# Fitting a nanobody to an iron-sulfur cluster biosynthesis protein

This site poses a mixed chemical problem: aromatic and aliphatic side chains lie among acidic groups and exposed strand backbone. A binder must cover the oily surfaces without burying polar groups unpartnered. The target is an iron-sulfur cluster biosynthesis family protein from Bacillaceae, and the binder is a nanobody.

Target: MNIYITESAETELLSRRPELTSNLLLIKFDIDGCGCVVSGVSKLIEVKEISEGEELLLCNSKCLKVAVQTQYKWAYDNTIIIEYSTTAKMFQLKSPNEMLNPRMMFVPLV

Starting nanobody: QVQLVESGGGLAKPGGSLRLSCVATGTIISLNKAGWYRQAPGKDRELVAEILNPSNITYADSVKGRFTISRDDAKNAVYLQMSDLKSEDTAVYYCNIVQRVSVSGEMFLVPYWGQGTRVTVSS

Backbone model:
Amino acid sequence: MNIYITESAETELLSRRPELTSNLLLIKFDIDGCGCVVSGVSKLIEVKEISEGEELLLCNSKCLKVAVQTQYKWAYDNTIIIEYSTTAKMFQLKSPNEMLNPRMMFVPLV
Amino acid sequence: QVQLVESGGGLAKPGGSLRLSCVATGTIISLNKAGWYRQAPGKDRELVAEILNPSNITYADSVKGRFTISRDDAKNAVYLQMSDLKSEDTAVYYCNIVQRVSVSGEMFLVPYWGQGTRVTVSS
């Protein structure tokens, strides 16, 4: 599984949080569900280190490192894309074949 | 709606073989993460095998080397080849598929289960 960060997304992330050169990004699937259905929204979260149950992805960026929750890795396509839409002023999570989250929140460290 | 139909269970002798089949029907665009679980009398349901793709397959330790999971995406089918059967393999076997559905930035992980097919291994 790998991730591609577009130039617009990398520029926007580093503009907001230069500390991302030392910290990491986590694509977190925030769970809301019961019983036989689990649902959630993906968010892009700044973290200082990855935890147990999280793993780094192969990434095109020289500056940024990106991780996912291992238990939900299968739910994504083999390649995913972080985009920043200047029109929508939002980060987006995509795959080559679909829009996964058109309005992905970025949550920086306080 | 997705429906799963299992077949291929039955009675076997120790050392014998069975091949379980699970065919998914309904509004599946592609076969997603799929697996086989089993439940013996008085025990909890346990994972037997699961497959995402040919390079990502997981087996329970108790069946490793004896069972083989495979899939046929053209038929929306998943199979469990069971060899060297033991009395401990006696259980009801359930097919499971978990499908991803994305709607307006929300991801739904929806499990589907078959009704089960009984496997009995006895001398």

All structures are computed, and each effect comes from comparing predicted interfaces rather than from measurement. Numbering is sequential along each chain, with no antibody scheme. Mutations always belong to the binder, and each variant is compared with the parent sequence, the best design so far.

## 1. What does R100Y + E106Y do?

Result: A large predicted loss, with no reliable pose. In the parent's CDR3 loop, R100 forms salt bridges with target D77 and E98 and hydrogen-bonds to the target's A75 backbone, while E106 hydrogen-bonds to target S39. Tyrosine cannot replace a salt bridge, though either mutation could be responsible.

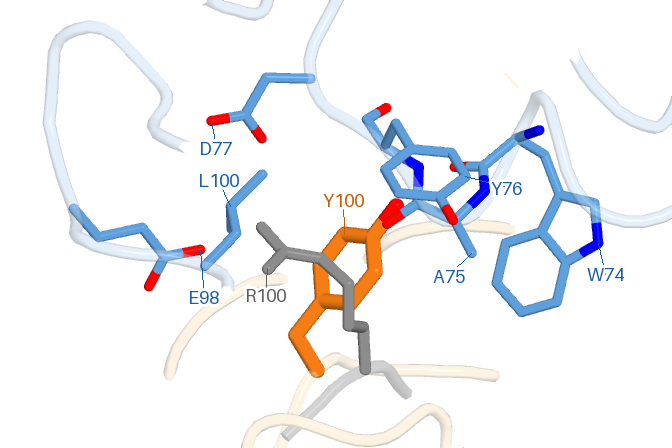
R100Y overlaid on the parent pose near target A75, D77 and E98, with old side chains gray, new ones orange and target residues blue. In every panel, a dashed line is a polar contact in that particular model; only those that persist from model to model count as bonds in the text.

## 2. How does F108E + L109I fare?

Result: It scores far below the parent and cannot be placed confidently. In CDR3, F108 rests on target S39, while L109 contacts target F29, Y72 and W74. Adding a charge, or branching the side chain beside those rings, may spoil the fit.

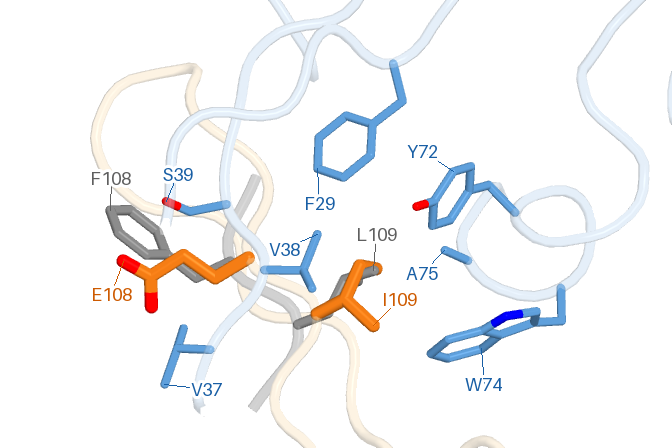
F108E + L109I near target F29, S39, Y72 and W74.

## 3. What follows from L52Y + R100F + S102Q?

Result: The modelled interface deteriorates sharply, leaving the pose uncertain. L52 in CDR2 lies against target W74, and S102 in CDR3 only grazes the target. Phenylalanine removes R100's charge, a plausible but unisolated cause.

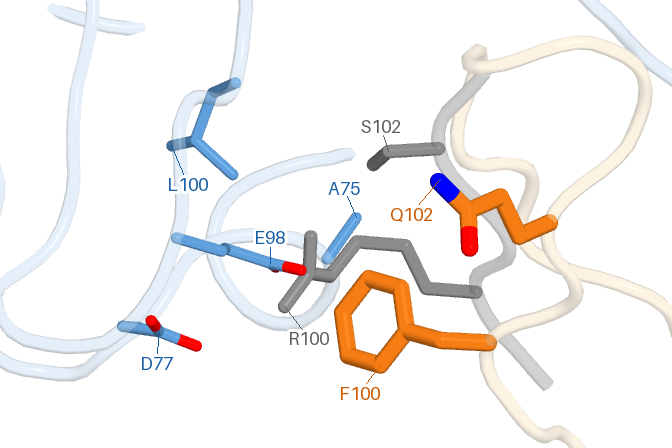
R100F + S102Q overlaid on the parent pose near target D77, E98 and L100.

## 4. What about S102T + F108I?

Result: The pair is predicted to impair binding severely. Binder S102 skims target E98 and L100, and F108 covers target S39. Both replacements branch near the backbone, but without a dependable pose the contacts cannot explain the loss.

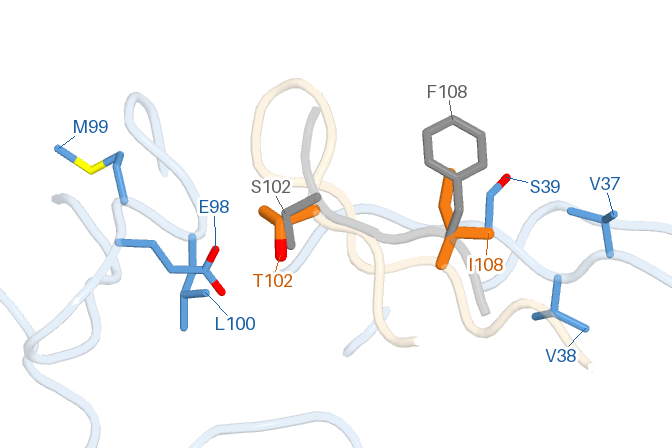
S102T + F108I overlaid on the parent pose near target S39, E98 and L100.

## 5. What does G105P + L109T change?

Result: It is predicted to be strongly deleterious, and no convincing pose emerges. Proline restricts CDR3 where glycine brushes target L100 to P102. Threonine offers the target's aromatic cluster less hydrocarbon than leucine does. Either could matter.

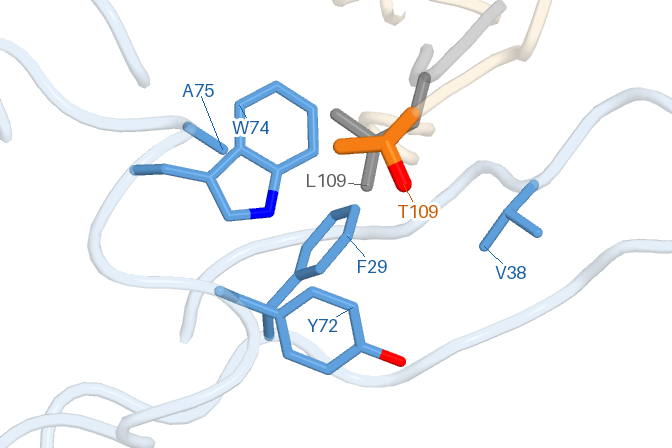
L109T overlaid on the parent pose near target F29, Y72 and W74.

## 6. How does R100Y + S104N compare?

Result: This variant falls far below the parent, again without a trustworthy pose. S104 in CDR3 hardly reaches target P102, so suspicion falls mainly on losing arginine's salt bridges, as in variants 1 and 3.

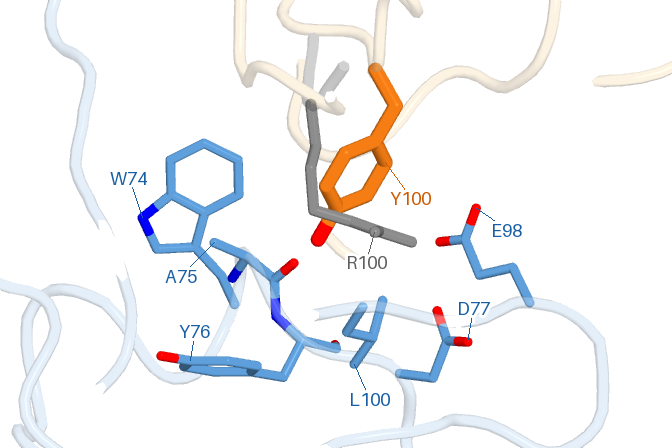
R100Y overlaid on the parent pose near target A75, D77 and E98.

## 7. What happens with K33A + F108A + L109K?

Result: A steep predicted loss, with the placement unresolved. The alanines trim side chains that touch target W74 (K33, in CDR1) and target S39 (F108). Lysine at 109 would bring a charge among aromatic rings, probably at a cost.

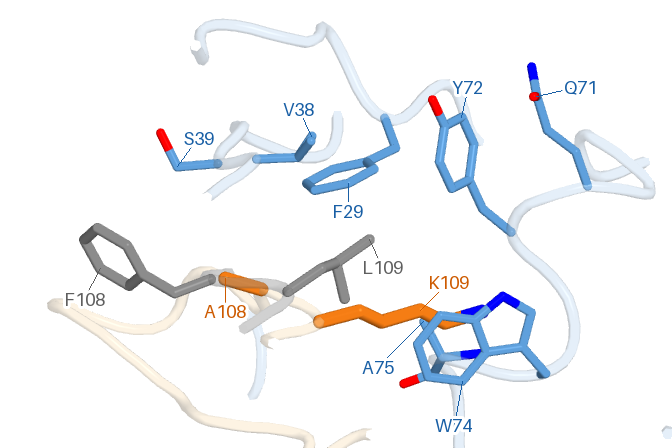
F108A + L109K near target F29, S39, Y72 and W74.

## 8. What does E106I + F108L do?

Result: The modelled interface improves, and this becomes the parent sequence. Binder I106 gives up glutamate's hydrogen bond to target S39 and packs against target V41 and P102. Binder L108 also contacts V41, where phenylalanine touched S39. Aliphatic side chains seem to suit this nonpolar patch, though the pair shares the credit.

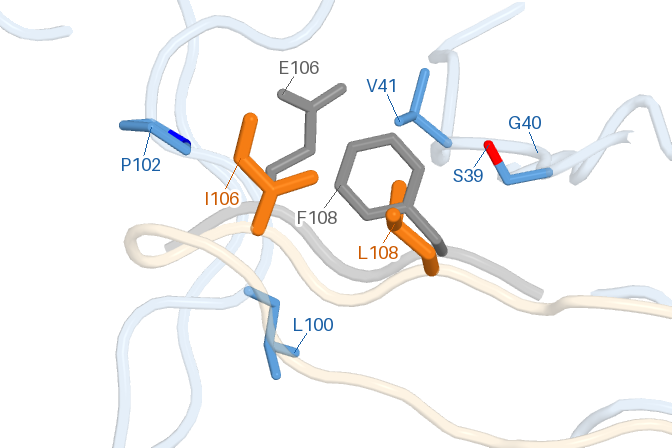
E106I + F108L near target S39, V41 and P102, with the old binder overlaid on the new pose.

## 9. How does K33L + V110I fare?

Result: It is predicted to be neutral, so neither mutation is kept. Binder L33 retains lysine's contact with target W74 and adds Q71 and Y72, while binder E50 gains a hydrogen bond to that glutamine. However, position 110 in CDR3 loses target S39, and binder L31 leaves target W74. Gains and losses may cancel.

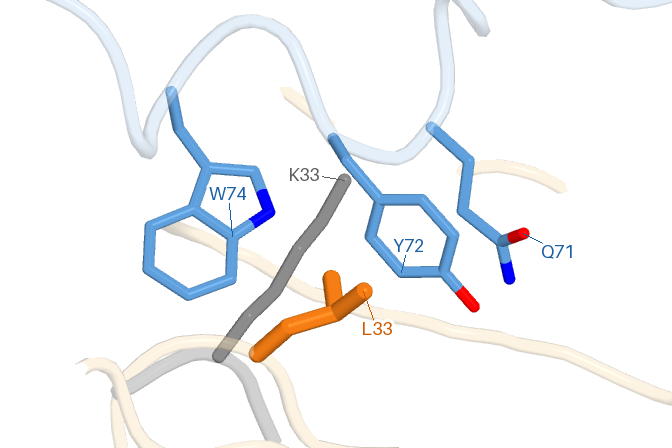
K33L near target Q71, Y72 and W74.

## 10. What follows from V98Y + R100M + G105D?

Result: Binding is predicted to be heavily impaired, with no reliable pose. Tyrosine may crowd target W74, which V98 in CDR3 touches. Methionine cannot keep R100's salt bridge to target E98, and aspartate adds charge near target M99 and L100.

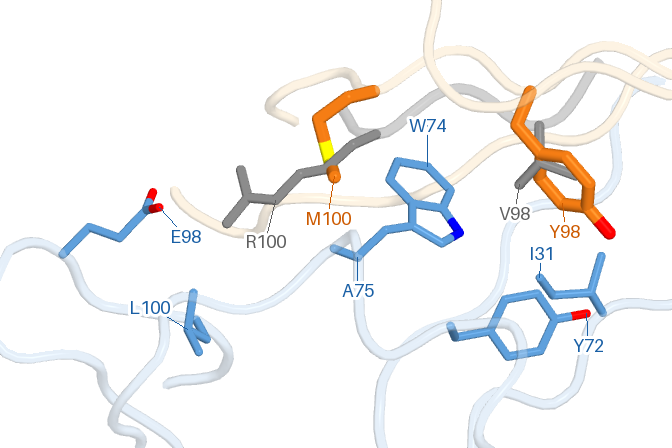
V98Y + R100M overlaid on the parent pose near target W74, A75 and E98.

## 11. What about G105V + M107L + V110N?

Result: A large predicted loss, and the pose shifts. Binder V105 makes closer contacts than glycine, including target V41 and P102, but N110 loses target S39. In CDR3, L107 keeps target F29 and A75, loses methionine's contacts with Y76 and L100, and switches its backbone hydrogen bond from target L100 to G40. The new contacts apparently cannot repay this rearrangement.

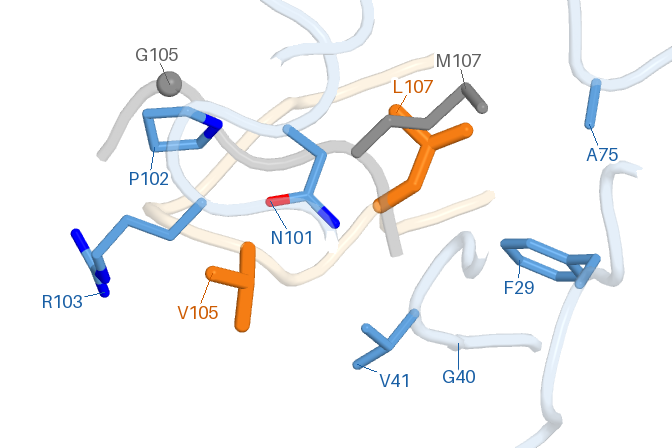
G105V + M107L near target F29, G40, V41 and P102.

## 12. What does M107W + L108Q change?

Result: It scores below the parent. Binder W107 keeps the backbone bond to target L100 but trades target F29, A75 and Y76 for E98 and M99, suggesting that the ring does not fit methionine's niche. Binder Q108 still touches target V41 and adds a hydrogen bond to target S39, without rescuing the variant.

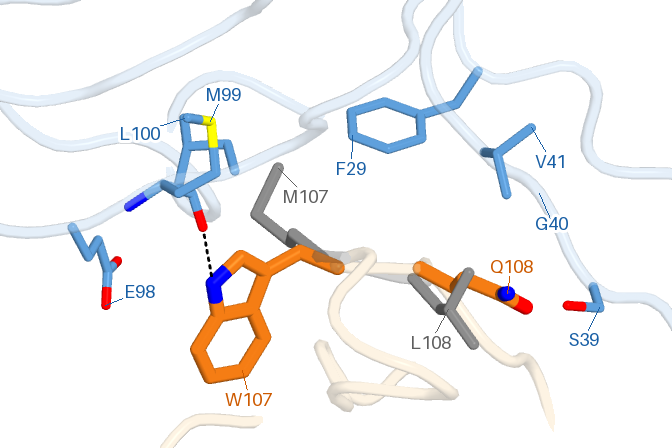
M107W + L108Q near target F29, S39, V41, E98 and L100.

## 13. How does G105F + L108I compare?

Result: The pair is predicted to be beneficial and enters the parent sequence. Binder F105, like glycine, only skims target M99 to P102, while position 108 moves from target V41 to G40. These contacts do not explain the gain. Isoleucine at 108 also appears in variant 4, so its effect may depend on the surrounding sequence.

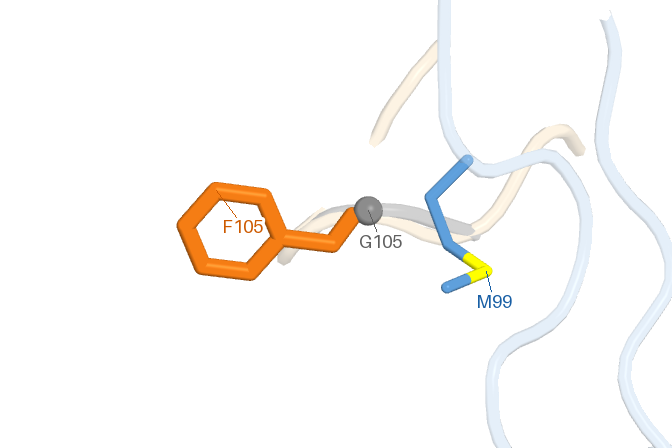
G105F near target M99.

## 14. What happens with K33L + F105L + P111F?

Result: A predicted gain, and all three are carried forward. In CDR3, F111 keeps proline's contact with target I31, adds V38 and Y72, and forms a backbone hydrogen bond with target V38. Unlike proline, it has a backbone NH to donate. Binder L105 settles against target M99, and binder L33 adds target Y72 to W74. Binder Y37 and E50 gain hydrogen bonds to target Q71, while I108 loses target G40.

Since K33L brings no net gain in variant 9, the CDR3 mutations may matter more, but none is isolated.

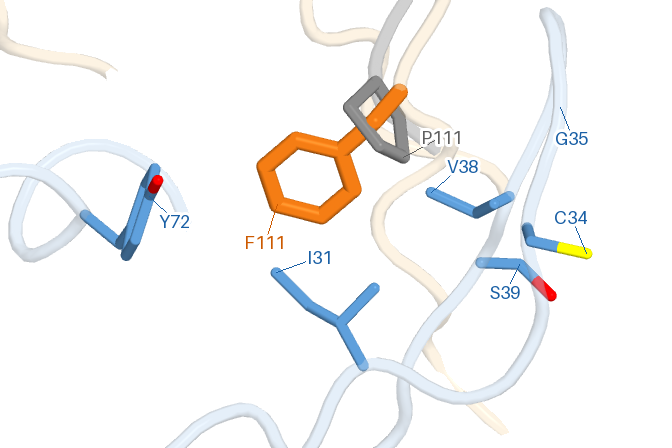
P111F near target I31, V38 and Y72.

## 15. What does I28L + S104D do?

Result: The prediction is essentially unchanged, and the parent stays. Neither position 28 in CDR1 nor 104 in CDR3 touches the target steadily before or after, which may explain the tolerance.

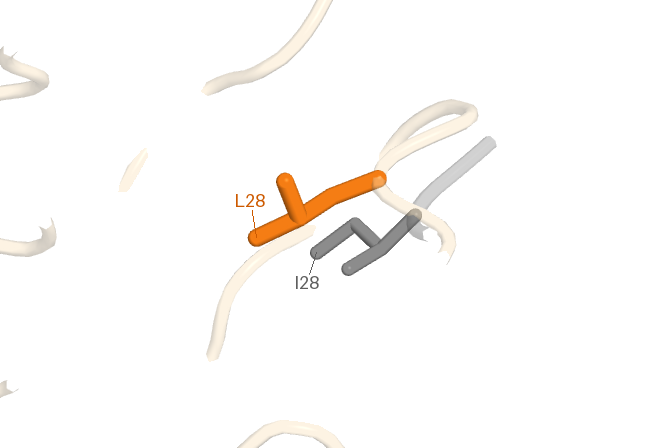
I28L, with no target residue close enough to draw.

## 16. How does S30R + V103R fare?

Result: It is predicted to impair binding and is not kept. Positions 30 in CDR1 and 103 in CDR3 lack lasting target contacts in either design, so the contacts leave the effect of these added positive charges unexplained.

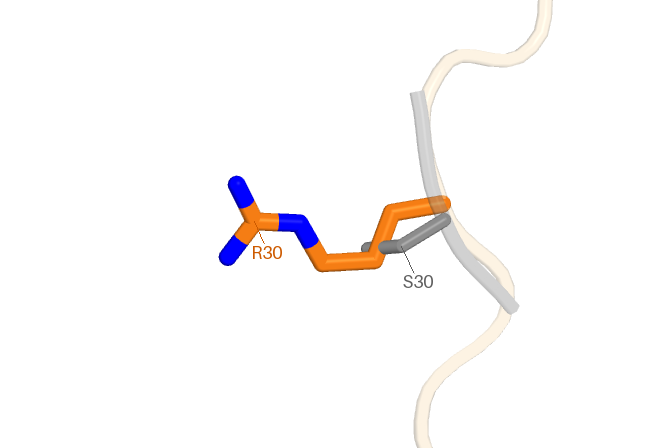
S30R, with no target residue close enough to draw.

## What this target wants

Variant 14 is the overall best, carrying K33L + G105L + E106I + F108I + P111F relative to the start. It scores far above the starting nanobody, with moderate confidence in its modelled interface.

Final nanobody: QVQLVESGGGLAKPGGSLRLSCVATGTIISLNLAGWYRQAPGKDRELVAEILNPSNITYADSVKGRFTISRDDAKNAVYLQMSDLKSEDTAVYYCNIVQRVSVSLIMILVFYWGQGTRVTVSS

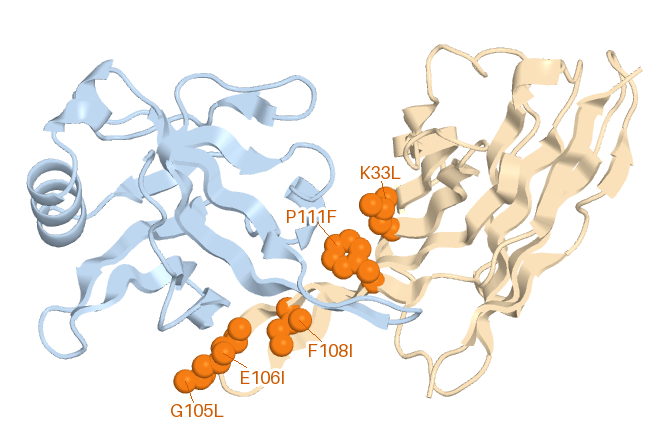
The final complex, with the target pale blue, the binder pale orange and mutated side chains as orange spheres.

The predictions favor a largely hydrophobic CDR3 that pairs its backbone with the target's strands. Binder M107, L109 and F111 hydrogen-bond to the backbone of target L100, G40 and V38, respectively. Their side chains cover the patch around target F29 and Y72, with flexible methionine, leucine and an aromatic ring as the preferred combination.

Aliphatic side chains also suit binder 105 and 106, against target M99, V41 and P102, and appear at 108 in every improved variant. Binder L33, L52 and V98 surround target W74. The favored polar anchors are binder R100, bonding to target E98 and the A75 backbone, and binder Y37 and E50, bonding to target Q71.

The predictions argue against replacing binder R100, M107 or L109, placing proline or aspartate at 105, and adding arginines at 30 and 103 together. Because every variant combines mutations, these preferences remain inferences.